# Tuning a nanobody against a Streptomyces dehydratase

The target is a putative pterin-4-alpha-carbinolamine dehydratase from Streptomyces.

Target sequence: MAVEPLTDQEIQGRLEQLPGWSFADDQLSRTYVFKGHPQAAGLVAEIATIQEELDHHSDLTLGYNKVGVTVNTHSVGGKVTALDFELAGRIEEIAPQHGARAD

Starting nanobody, numbered sequentially along the chain: DVQLVESGGGLVQAGGSLRLSCAASGFTFSTYDTYWGRQAPGKGREWVSGISRRARHTAYASSVKGRFTISRDNAKNTLYLQMNNLKPEDTALYYCAKPESPNSRHDYWGQGTQVTVSS

A model of the two together, with the target as the first chain:
């Protein structure tokens, strides 16, 4: 499936649908905060499954009660594409089930 | 001990075809997205095409869309670029590349293989 870089205008428009996510340095990023470590680790495990399904992988960090996500599309030279937004949206759909806090 | 070794370049007439190969070693090839780039004489290096680690996504520069096809064979640790309908402006040193680590912003580049397209 072919992918293409998004313009900055397209990125900002799509970010309106993803409160809590940001764009900087050609990457989308977000940090999720949890009650404790098992909830944070649970999100990481489900994100891993989604990323394998999409064949699109982010840089994930797991702290005690936090998960950091940073992503762009290396196959287009390290730019943000619709595929990055698809991953971000999939993560947003499942994060509340793991206890991610809204702020 | 990371190596990316390009081959398959050569001299070809405009309209012709070439298939480039890039043999990878010293790292787990199947865990990396990979790309082709090129550098024409007197110009900077430009990105040409990329492919995801399991080959489910591909991307092309507008100047090569419809003429070039990227592919990979993870069992053989090899990246390919099929170049059809070559034009003199495709003349360049062609490199394969990977990120330094799976999610790095920095790339490791091979030594390149020369493609020369005569008119």
């Amino acid at each position: 499936m072919a992918v293409e870089p998004l313009t900055d205008q397209e990125i900002q428009g799509r970010l309106e649908q993803l409160p809590g996510w940001s764009f900087a340095d050609d990457q989308l990023s977000r940090t999720y905060v949890f009650k404790g470590h098992p909830q944070a680790a649970g999100l990481v495990a489900e994100i891993a499954t989604i990323q394998e399904e999409l064949d699109h992988h982010s840089d994930l960090t797991l702290g005690y009660n936090k998960v950091g996500v940073t992503v762009n599309t290396h196959s287009v030279g390290g730019k943000v594409t619709a595929l990055d937004f698809e991953l971000a949206g999939r993560i947003e759909e499942i994060a509340p089930q793991h206890g991610a806090r809204a702020d | 001990d990371v190596q990316l070794v390009e081959s398959g370049g050569g001299l070809v007439q405009a309209g012709g075809s070439l298939r480039l190969s890039c043999a990878a070693s010293g790292f787990t090839f199947s865990t990396y997205d990979t790309y082709w780039g090129r550098q024409a004489p007197g110009k900077g290096r430009e990105w040409v095409s990329g492919i995801s680690r399991r080959a489910r996504h591909t991307a092309y520069a507008s100047s090569v869309k419809g003429r070039f096809t990227i592919s990979r064979d993870n069992a053989k640790n090899t990246l390919y670029l099929q170049m059809n309908n070559l034009k003199p402006e495709d003349t360049a040193l062609y490199y394969c590349a990977k990120p330094e680590s799976p999610n790095s912003r920095h790339d490791y580049w091979g030594q390149g293989t020369q493609v020369t397209v005569s008119s």

Every structure and binding outcome here is a computed prediction, not a measurement.

## 1. p.Asp33Tyr/p.His57Arg

In the starting binder, Asp33 in CDR1 rests against target His74. Binder His57 in CDR2 hydrogen-bonds to the backbone of target Leu54 and touches Asp55 and Leu83.

Given these changes, the candidate is expected to fall far short of the starting design in binding. It has no reliable modeled pose, so contacts cannot explain the loss. Neither change is kept.

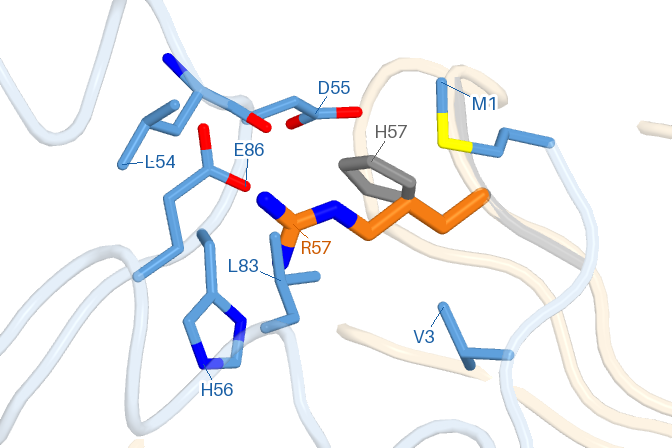
The p.His57Arg change laid onto the earlier pose near target Leu54, Asp55 and Leu83, with the old side chain gray, the new one orange and target residues blue. Only one of the repeated predictions is pictured each time, with dashes for its possible hydrogen bonds; the text follows the consensus of the predictions, so the two can differ.

## 2. p.Tyr35Gln/p.His57Leu

This pair replaces two binder rings: CDR1's Tyr35, which leans on target His74, and His57, beside target Leu54, Asp55 and Leu83.

My read of the prediction: probably a loss in affinity. No trustworthy pose emerges to show why, and the starting design stays.

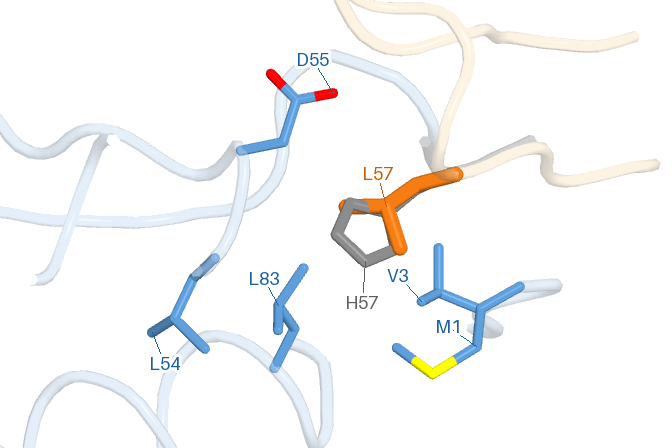
The p.His57Leu change beside target Met1, Val3, Leu54, Asp55 and Leu83.

## 3. p.Tyr35Trp/p.Ser52Asn

Binder Tyr35 touches only target His74, while Ser52 in CDR2 hydrogen-bonds to target Asp55.

If the binder takes on both changes, its engagement is predicted to be enhanced. Trp35 spans target His74, Ser75 and Gly77, and Asn52 bonds to both the side chain and backbone of Asp55. The broader ring and extra hydrogen bond plausibly outweigh a few contacts lost nearby, though their contributions cannot be separated. Both changes carry forward.

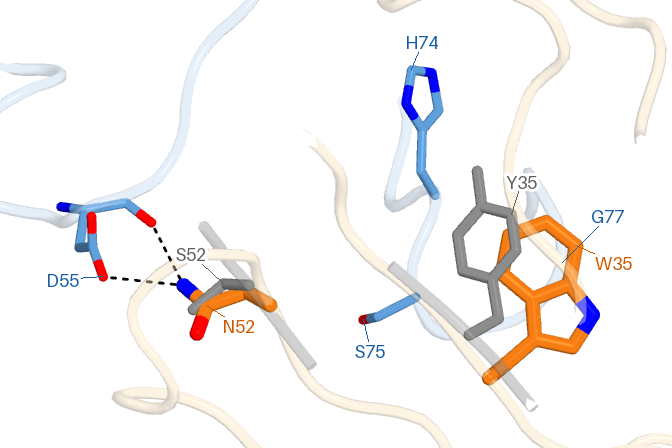
The p.Tyr35Trp/p.Ser52Asn pair with target Asp55, His74, Ser75 and Gly77.

## 4. p.Asp33Thr/p.Asn103Leu

Binder Asp33 now lies against target His74 and Ser75, and Asn103 in CDR3 meets target Asp59.

The computed call on this pair: far worse than the best design so far. The candidate cannot be placed on the target with confidence, leaving the cause open. Both changes are dropped.

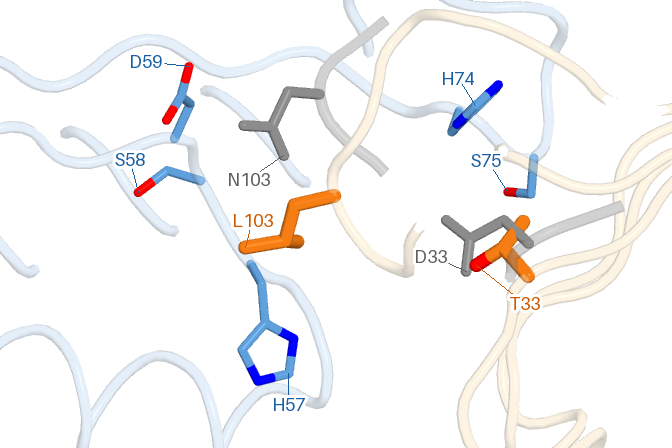
The p.Asp33Thr/p.Asn103Leu pair near target Asp59, His74 and Ser75.

## 5. p.His57Tyr/p.Pro99Lys

Binder His57 bonds to the backbone of target Leu54 and contacts Asp55 and Leu83. Pro99 in CDR3 sits against target His74.

Benchmarked against the best design so far, this candidate ranks far higher for predicted binding. Tyr57 keeps the histidine's contacts and adds target Met1 and Val3. Lys99 still touches His74, and binder Arg53 gains a hydrogen bond to the target's own His57. Tyrosine may cover this largely nonpolar patch better while still satisfying a backbone group, but Lys99 could share the credit. Both changes carry forward.

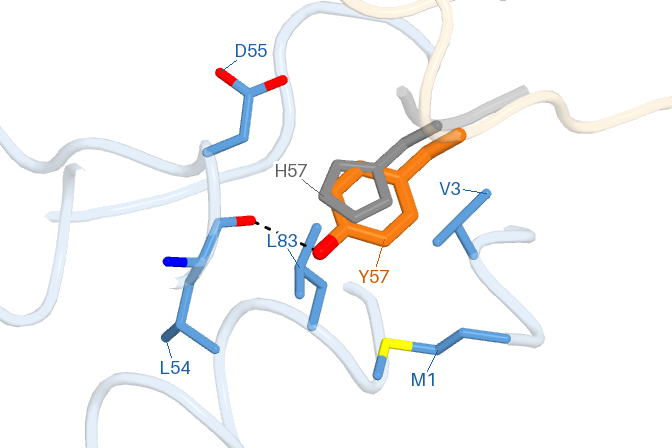
The p.His57Tyr change among target Met1, Val3, Leu54, Asp55 and Leu83.

## 6. p.Arg53Thr/p.Ala59Met

Both positions lie in CDR2. Arg53 hydrogen-bonds to target His57, and Ala59 nestles against target Val3 and Glu4.

The pair leaves the binder's predicted hold looser than that of the best design so far. Thr53 only grazes target Asp55. Met59 keeps Val3 and reaches Thr73, Ser75 and Val76, but it leaves Glu4, and binder Tyr60 loses its backbone hydrogen bond to that residue. The new packing apparently does not repay the lost polar contacts. Neither change stays.

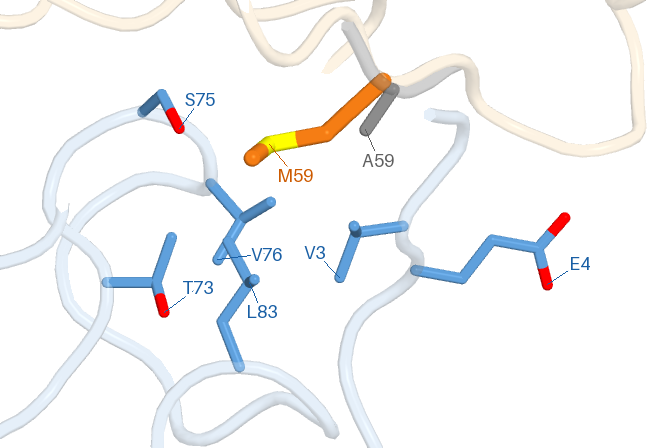
The p.Ala59Met change with target Val3, Glu4, Thr73, Ser75 and Val76.

## 7. p.Arg53Ser/p.Tyr57Phe

Binder Arg53 bonds to target His57, while Tyr57 covers the target patch around Leu83 and bonds to the Leu54 backbone.

Given these changes, binding is expected to fall short of the best design so far. Ser53 makes no lasting contact. Phe57 keeps most of the packing but, lacking a hydroxyl, loses the bond to Leu54. Either missing hydrogen bond could matter, and the pair is set aside.

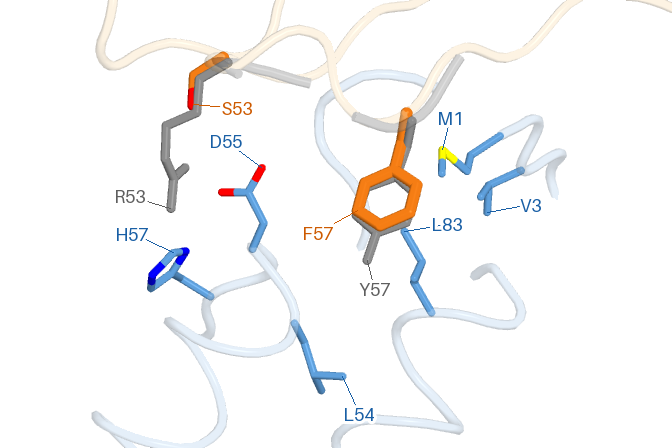
The p.Arg53Ser/p.Tyr57Phe pair near target Leu54, Asp55, His57 and Leu83.

## 8. p.Trp35Tyr/p.Arg53Val

Binder Trp35 lies across target His74, Ser75 and Gly77, and Arg53 reaches target His57.

Here is my read of the modeling: probably a large loss in affinity. Tyr35 retains only His74, Val53 merely brushes target Asp55, and framework Trp47 loses target Pro5. Both replacements seem too small to reach their predecessors' partners, and neither is kept.

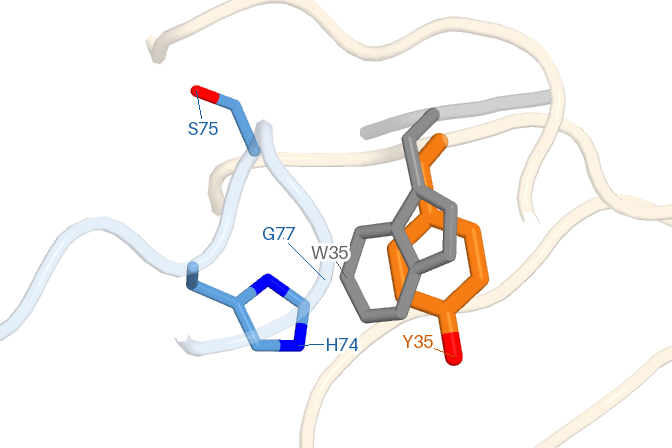
The p.Trp35Tyr change beside target His74, Ser75 and Gly77.

## 9. p.Asp33Ser/p.Gly50Asn

Binder Asp33 contacts target His74 and Ser75, while Gly50 in CDR2 just skims Ser75.

If the binder takes on this pair, its predicted engagement will likely be severely impaired. No dependable pose is available to explain it. Losing the aspartate's charge or crowding the space beside the glycine might be responsible. Both changes are discarded.

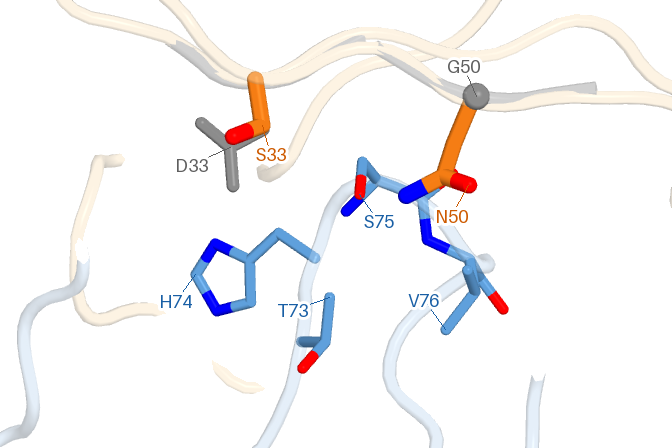
The p.Asp33Ser/p.Gly50Asn pair laid onto the earlier pose, near target Thr73, His74, Ser75 and Val76.

## 10. p.Thr58Ile/p.Pro102Thr

Thr58 in CDR2 makes glancing contact with target Val3 and Glu4, as Pro102 in CDR3 does with target His74.

The predicted call: no real difference. Ile58 stays peripheral, but Thr102 meets target Gln27, Asp59, Thr70, Val71 and Asn72, and hydrogen-bonds to Asp59 and His74. Binder Arg53 trades its bond to target His57 for a salt bridge with Glu52. Meanwhile, binder Tyr57 loses target Met1 and Tyr60 loses its bond to Glu4, so gains and losses may cancel. The best design so far stands.

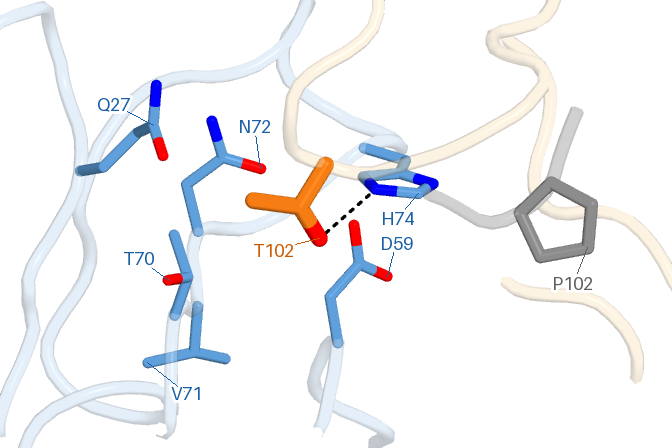
The p.Pro102Thr change, with the old binder laid onto the new pose, near target Gln27, Asp59, Thr70, Val71, Asn72 and His74.

## 11. p.Trp35Tyr/p.Arg53Lys

Binder Trp35 covers target His74, Ser75 and Gly77, and Arg53 hydrogen-bonds to target His57.

Benchmarked against the best design so far, the candidate ranks lower for computed binding and is dropped. Tyr35 has only faint contact with those three loop residues, as Lys53 does with target Asp55 and His57. The loss is milder than in candidate 8, which differs only in having Val53, suggesting that length or positive charge helps there.

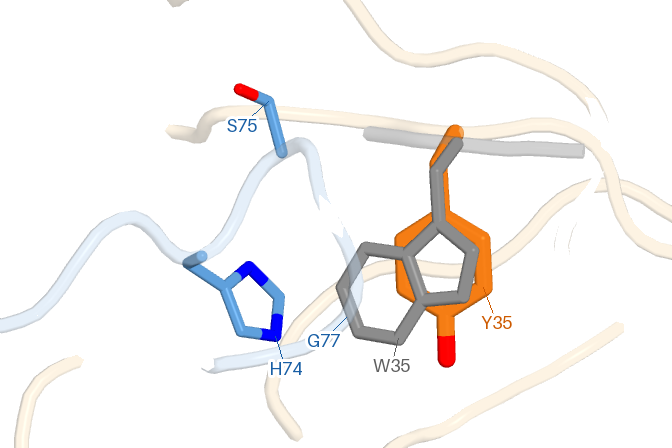
The p.Trp35Tyr change with target His74, Ser75 and Gly77.

## 12. p.Tyr57Arg/p.Lys99Arg

Binder Tyr57 touches target Met1, Val3, Leu54, Asp55 and Leu83, while Lys99 rests on target His74.

These changes leave the modeled hold far looser. Arg57 bonds to the backbones of target Leu54 and Asp55 and keeps Leu83, but gives up Met1 and Val3. Binder Arg53 and Arg56 each lose a hydrogen bond. A flexible, charged side chain may suit this patch less well than a ring, although Arg99, still against His74, could also contribute. Neither change is kept.

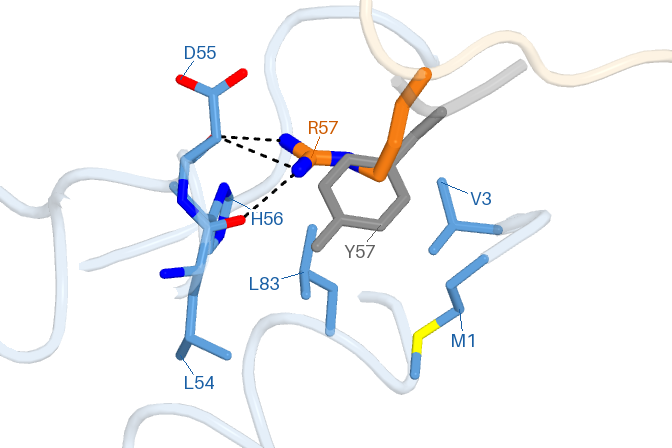
The p.Tyr57Arg change among target Met1, Val3, Leu54, Asp55 and Leu83.

## 13. p.Thr34Arg/p.Tyr57Trp

Thr34 in CDR1 hardly reaches target Ser75. Binder Tyr57 both covers the Leu83 patch and bonds to the target backbone.

Given this pair, the candidate is expected to bind less well than the best design so far. Arg34 remains marginal. Trp57 contacts target Met1, Val3 and Leu83 and bonds to the Leu54 and Asp55 backbones, while binder Arg53 loses its hydrogen bond. These contacts do not clearly explain the decline. The pair is left behind.

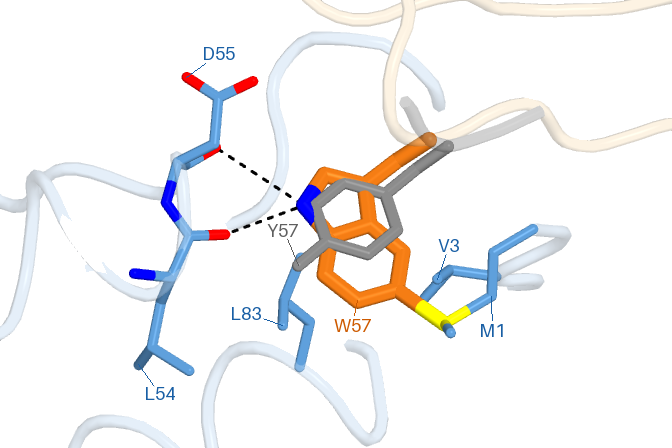
The p.Tyr57Trp change beside target Met1, Val3, Leu54, Asp55 and Leu83.

## 14. p.Tyr57Phe/p.Ala59Val

These binder neighbors share target Val3. Tyr57 also bonds to the backbone of target Leu54, and Ala59 touches Glu4.

My read on the computed result: probably a steep loss in affinity. Val59 adds target Val76, but Phe57 only skims Leu54, Asp55 and Leu83, and binder Trp35, Trp47 and Arg53 each lose a contact. Phenylalanine packs more fully in candidate 7, so branched valine may be displacing a ring that lacks its polar anchor. Both changes are dropped.

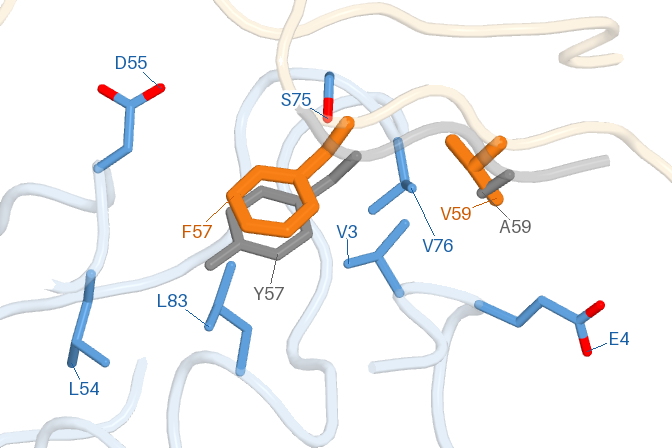
The p.Tyr57Phe/p.Ala59Val pair near target Val3, Glu4, Leu54, Asp55, Val76 and Leu83.

## 15. p.Arg56Ile/p.Ala59Phe

Arg56 in CDR2 bonds to the backbone of target Glu53 and leans on Leu54. Binder Ala59 sits by target Val3 and Glu4.

If the binder adopts both changes, its engagement is expected to be impaired. Ile56 touches target Asp55 and makes a backbone hydrogen bond with Met1. Phe59 spreads over Val3, Thr73, Ser75, Val76 and Thr81. However, hydrogen bonds to target Glu4, Glu53 and His57 disappear, suggesting that CDR2 shifts at a net cost. Neither change carries forward.

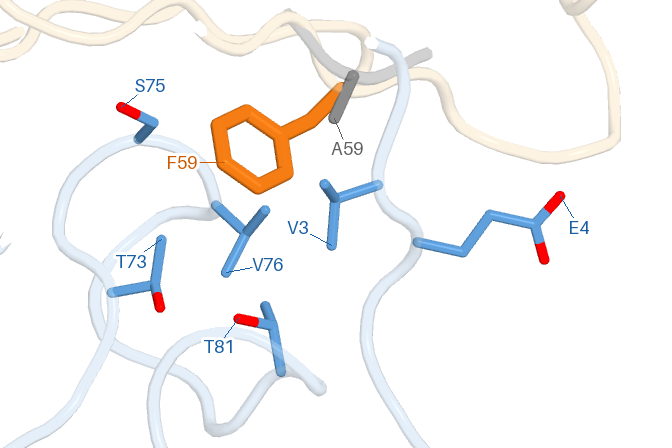
The p.Ala59Phe change with target Val3, Glu4, Thr73, Ser75, Val76 and Thr81.

## 16. p.Arg53Gly/p.Lys99Tyr

Binder Arg53 supplies a hydrogen bond to target His57, and Lys99 lies along target His74.

The call on predicted binding: far worse. Gly53 has no stable contact. Tyr99 keeps His74, but binder Asp33 and Trp35 both lose target Ser75, and Trp35 also loses Gly77. The new ring may disturb CDR1's fit, while glycine may loosen CDR2. The pair is discarded.

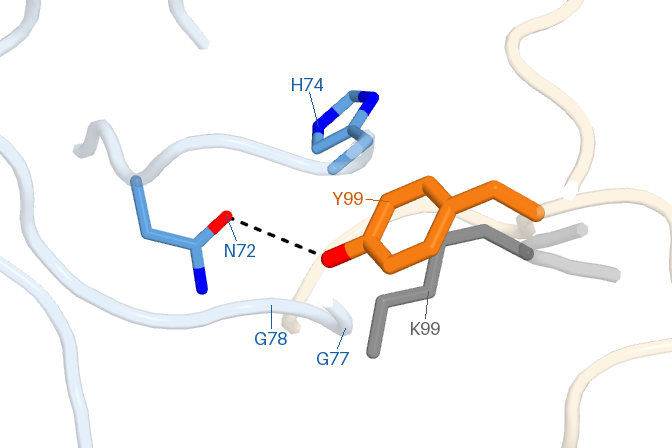
The p.Lys99Tyr change near target Asn72, His74, Gly77 and Gly78.

## 17. p.Asp33Thr/p.Tyr57Ile

Binder Asp33 meets target His74 and Ser75, while Tyr57 bridges target Met1, Val3, Leu54, Asp55 and Leu83.

Set against the best design so far, this candidate ranks far lower for predicted binding. Without a credible pose, the loss cannot be traced to particular contacts. Neither change is kept.

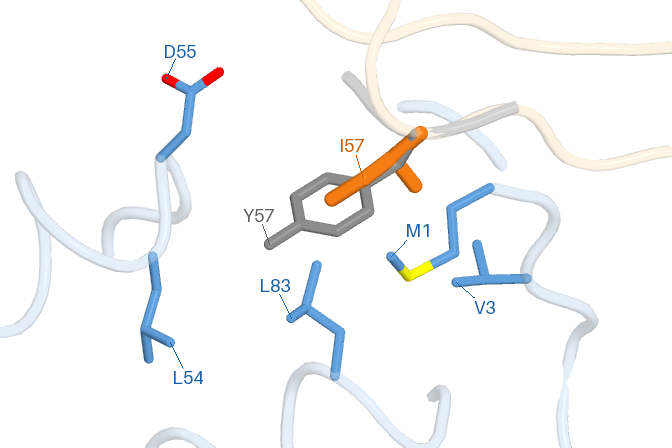
The p.Tyr57Ile change among target Met1, Val3, Leu54, Asp55 and Leu83.

## What this target wants

The overall best is candidate 5, carrying p.Tyr35Trp/p.Ser52Asn/p.His57Tyr/p.Pro99Lys. Its predicted binding is far better than the starting design's, with moderate confidence in the modeled interface.

Final sequence: DVQLVESGGGLVQAGGSLRLSCAASGFTFSTYDTWWGRQAPGKGREWVSGINRRARYTAYASSVKGRFTISRDNAKNTLYLQMNNLKPEDTALYYCAKKESPNSRHDYWGQGTQVTVSS

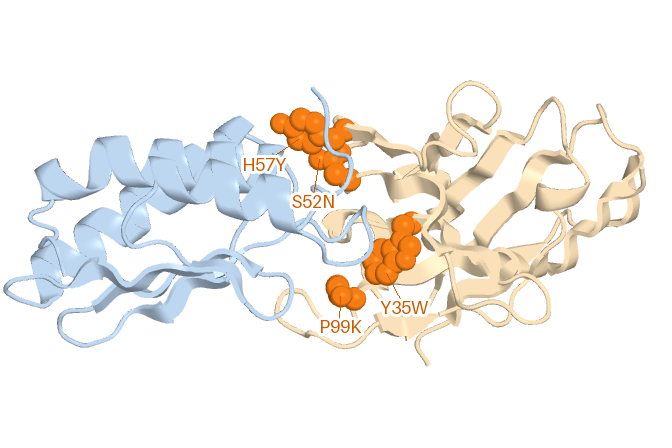
The final complex, with the target pale blue, the binder pale orange and side chains that differ from the start as orange spheres.

The predictions favor two aromatic anchors on the binder. Broad Trp35 covers the target loop from His74 to Gly77, supported by Asp33, Trp47 and Lys99. Tyr57 offers a ring to target Met1, Val3 and Leu83 and a hydrogen bond to the Leu54 backbone.

Around these anchors, they favor hydrogen-bond donors and positive charges facing a largely acidic surface. Binder Asn52 bonds to target Asp55, Arg54 pairs with Glu52 and Asp55, and Lys65 pairs with Glu4. The binder's long Arg53 and Arg56 reach target His57 and the Glu53 backbone, respectively. Small Ala59 appears to leave room for its neighbors to settle.

Candidates that replace binder Asp33, Arg53 or Tyr57, shrink Trp35 or enlarge Ala59 all have weaker predicted binding, although every change comes paired with another, so individual blame is uncertain. Overall, the predictions favor adding packing while preserving the hydrogen-bond network, and avoiding bulk that comes at its expense.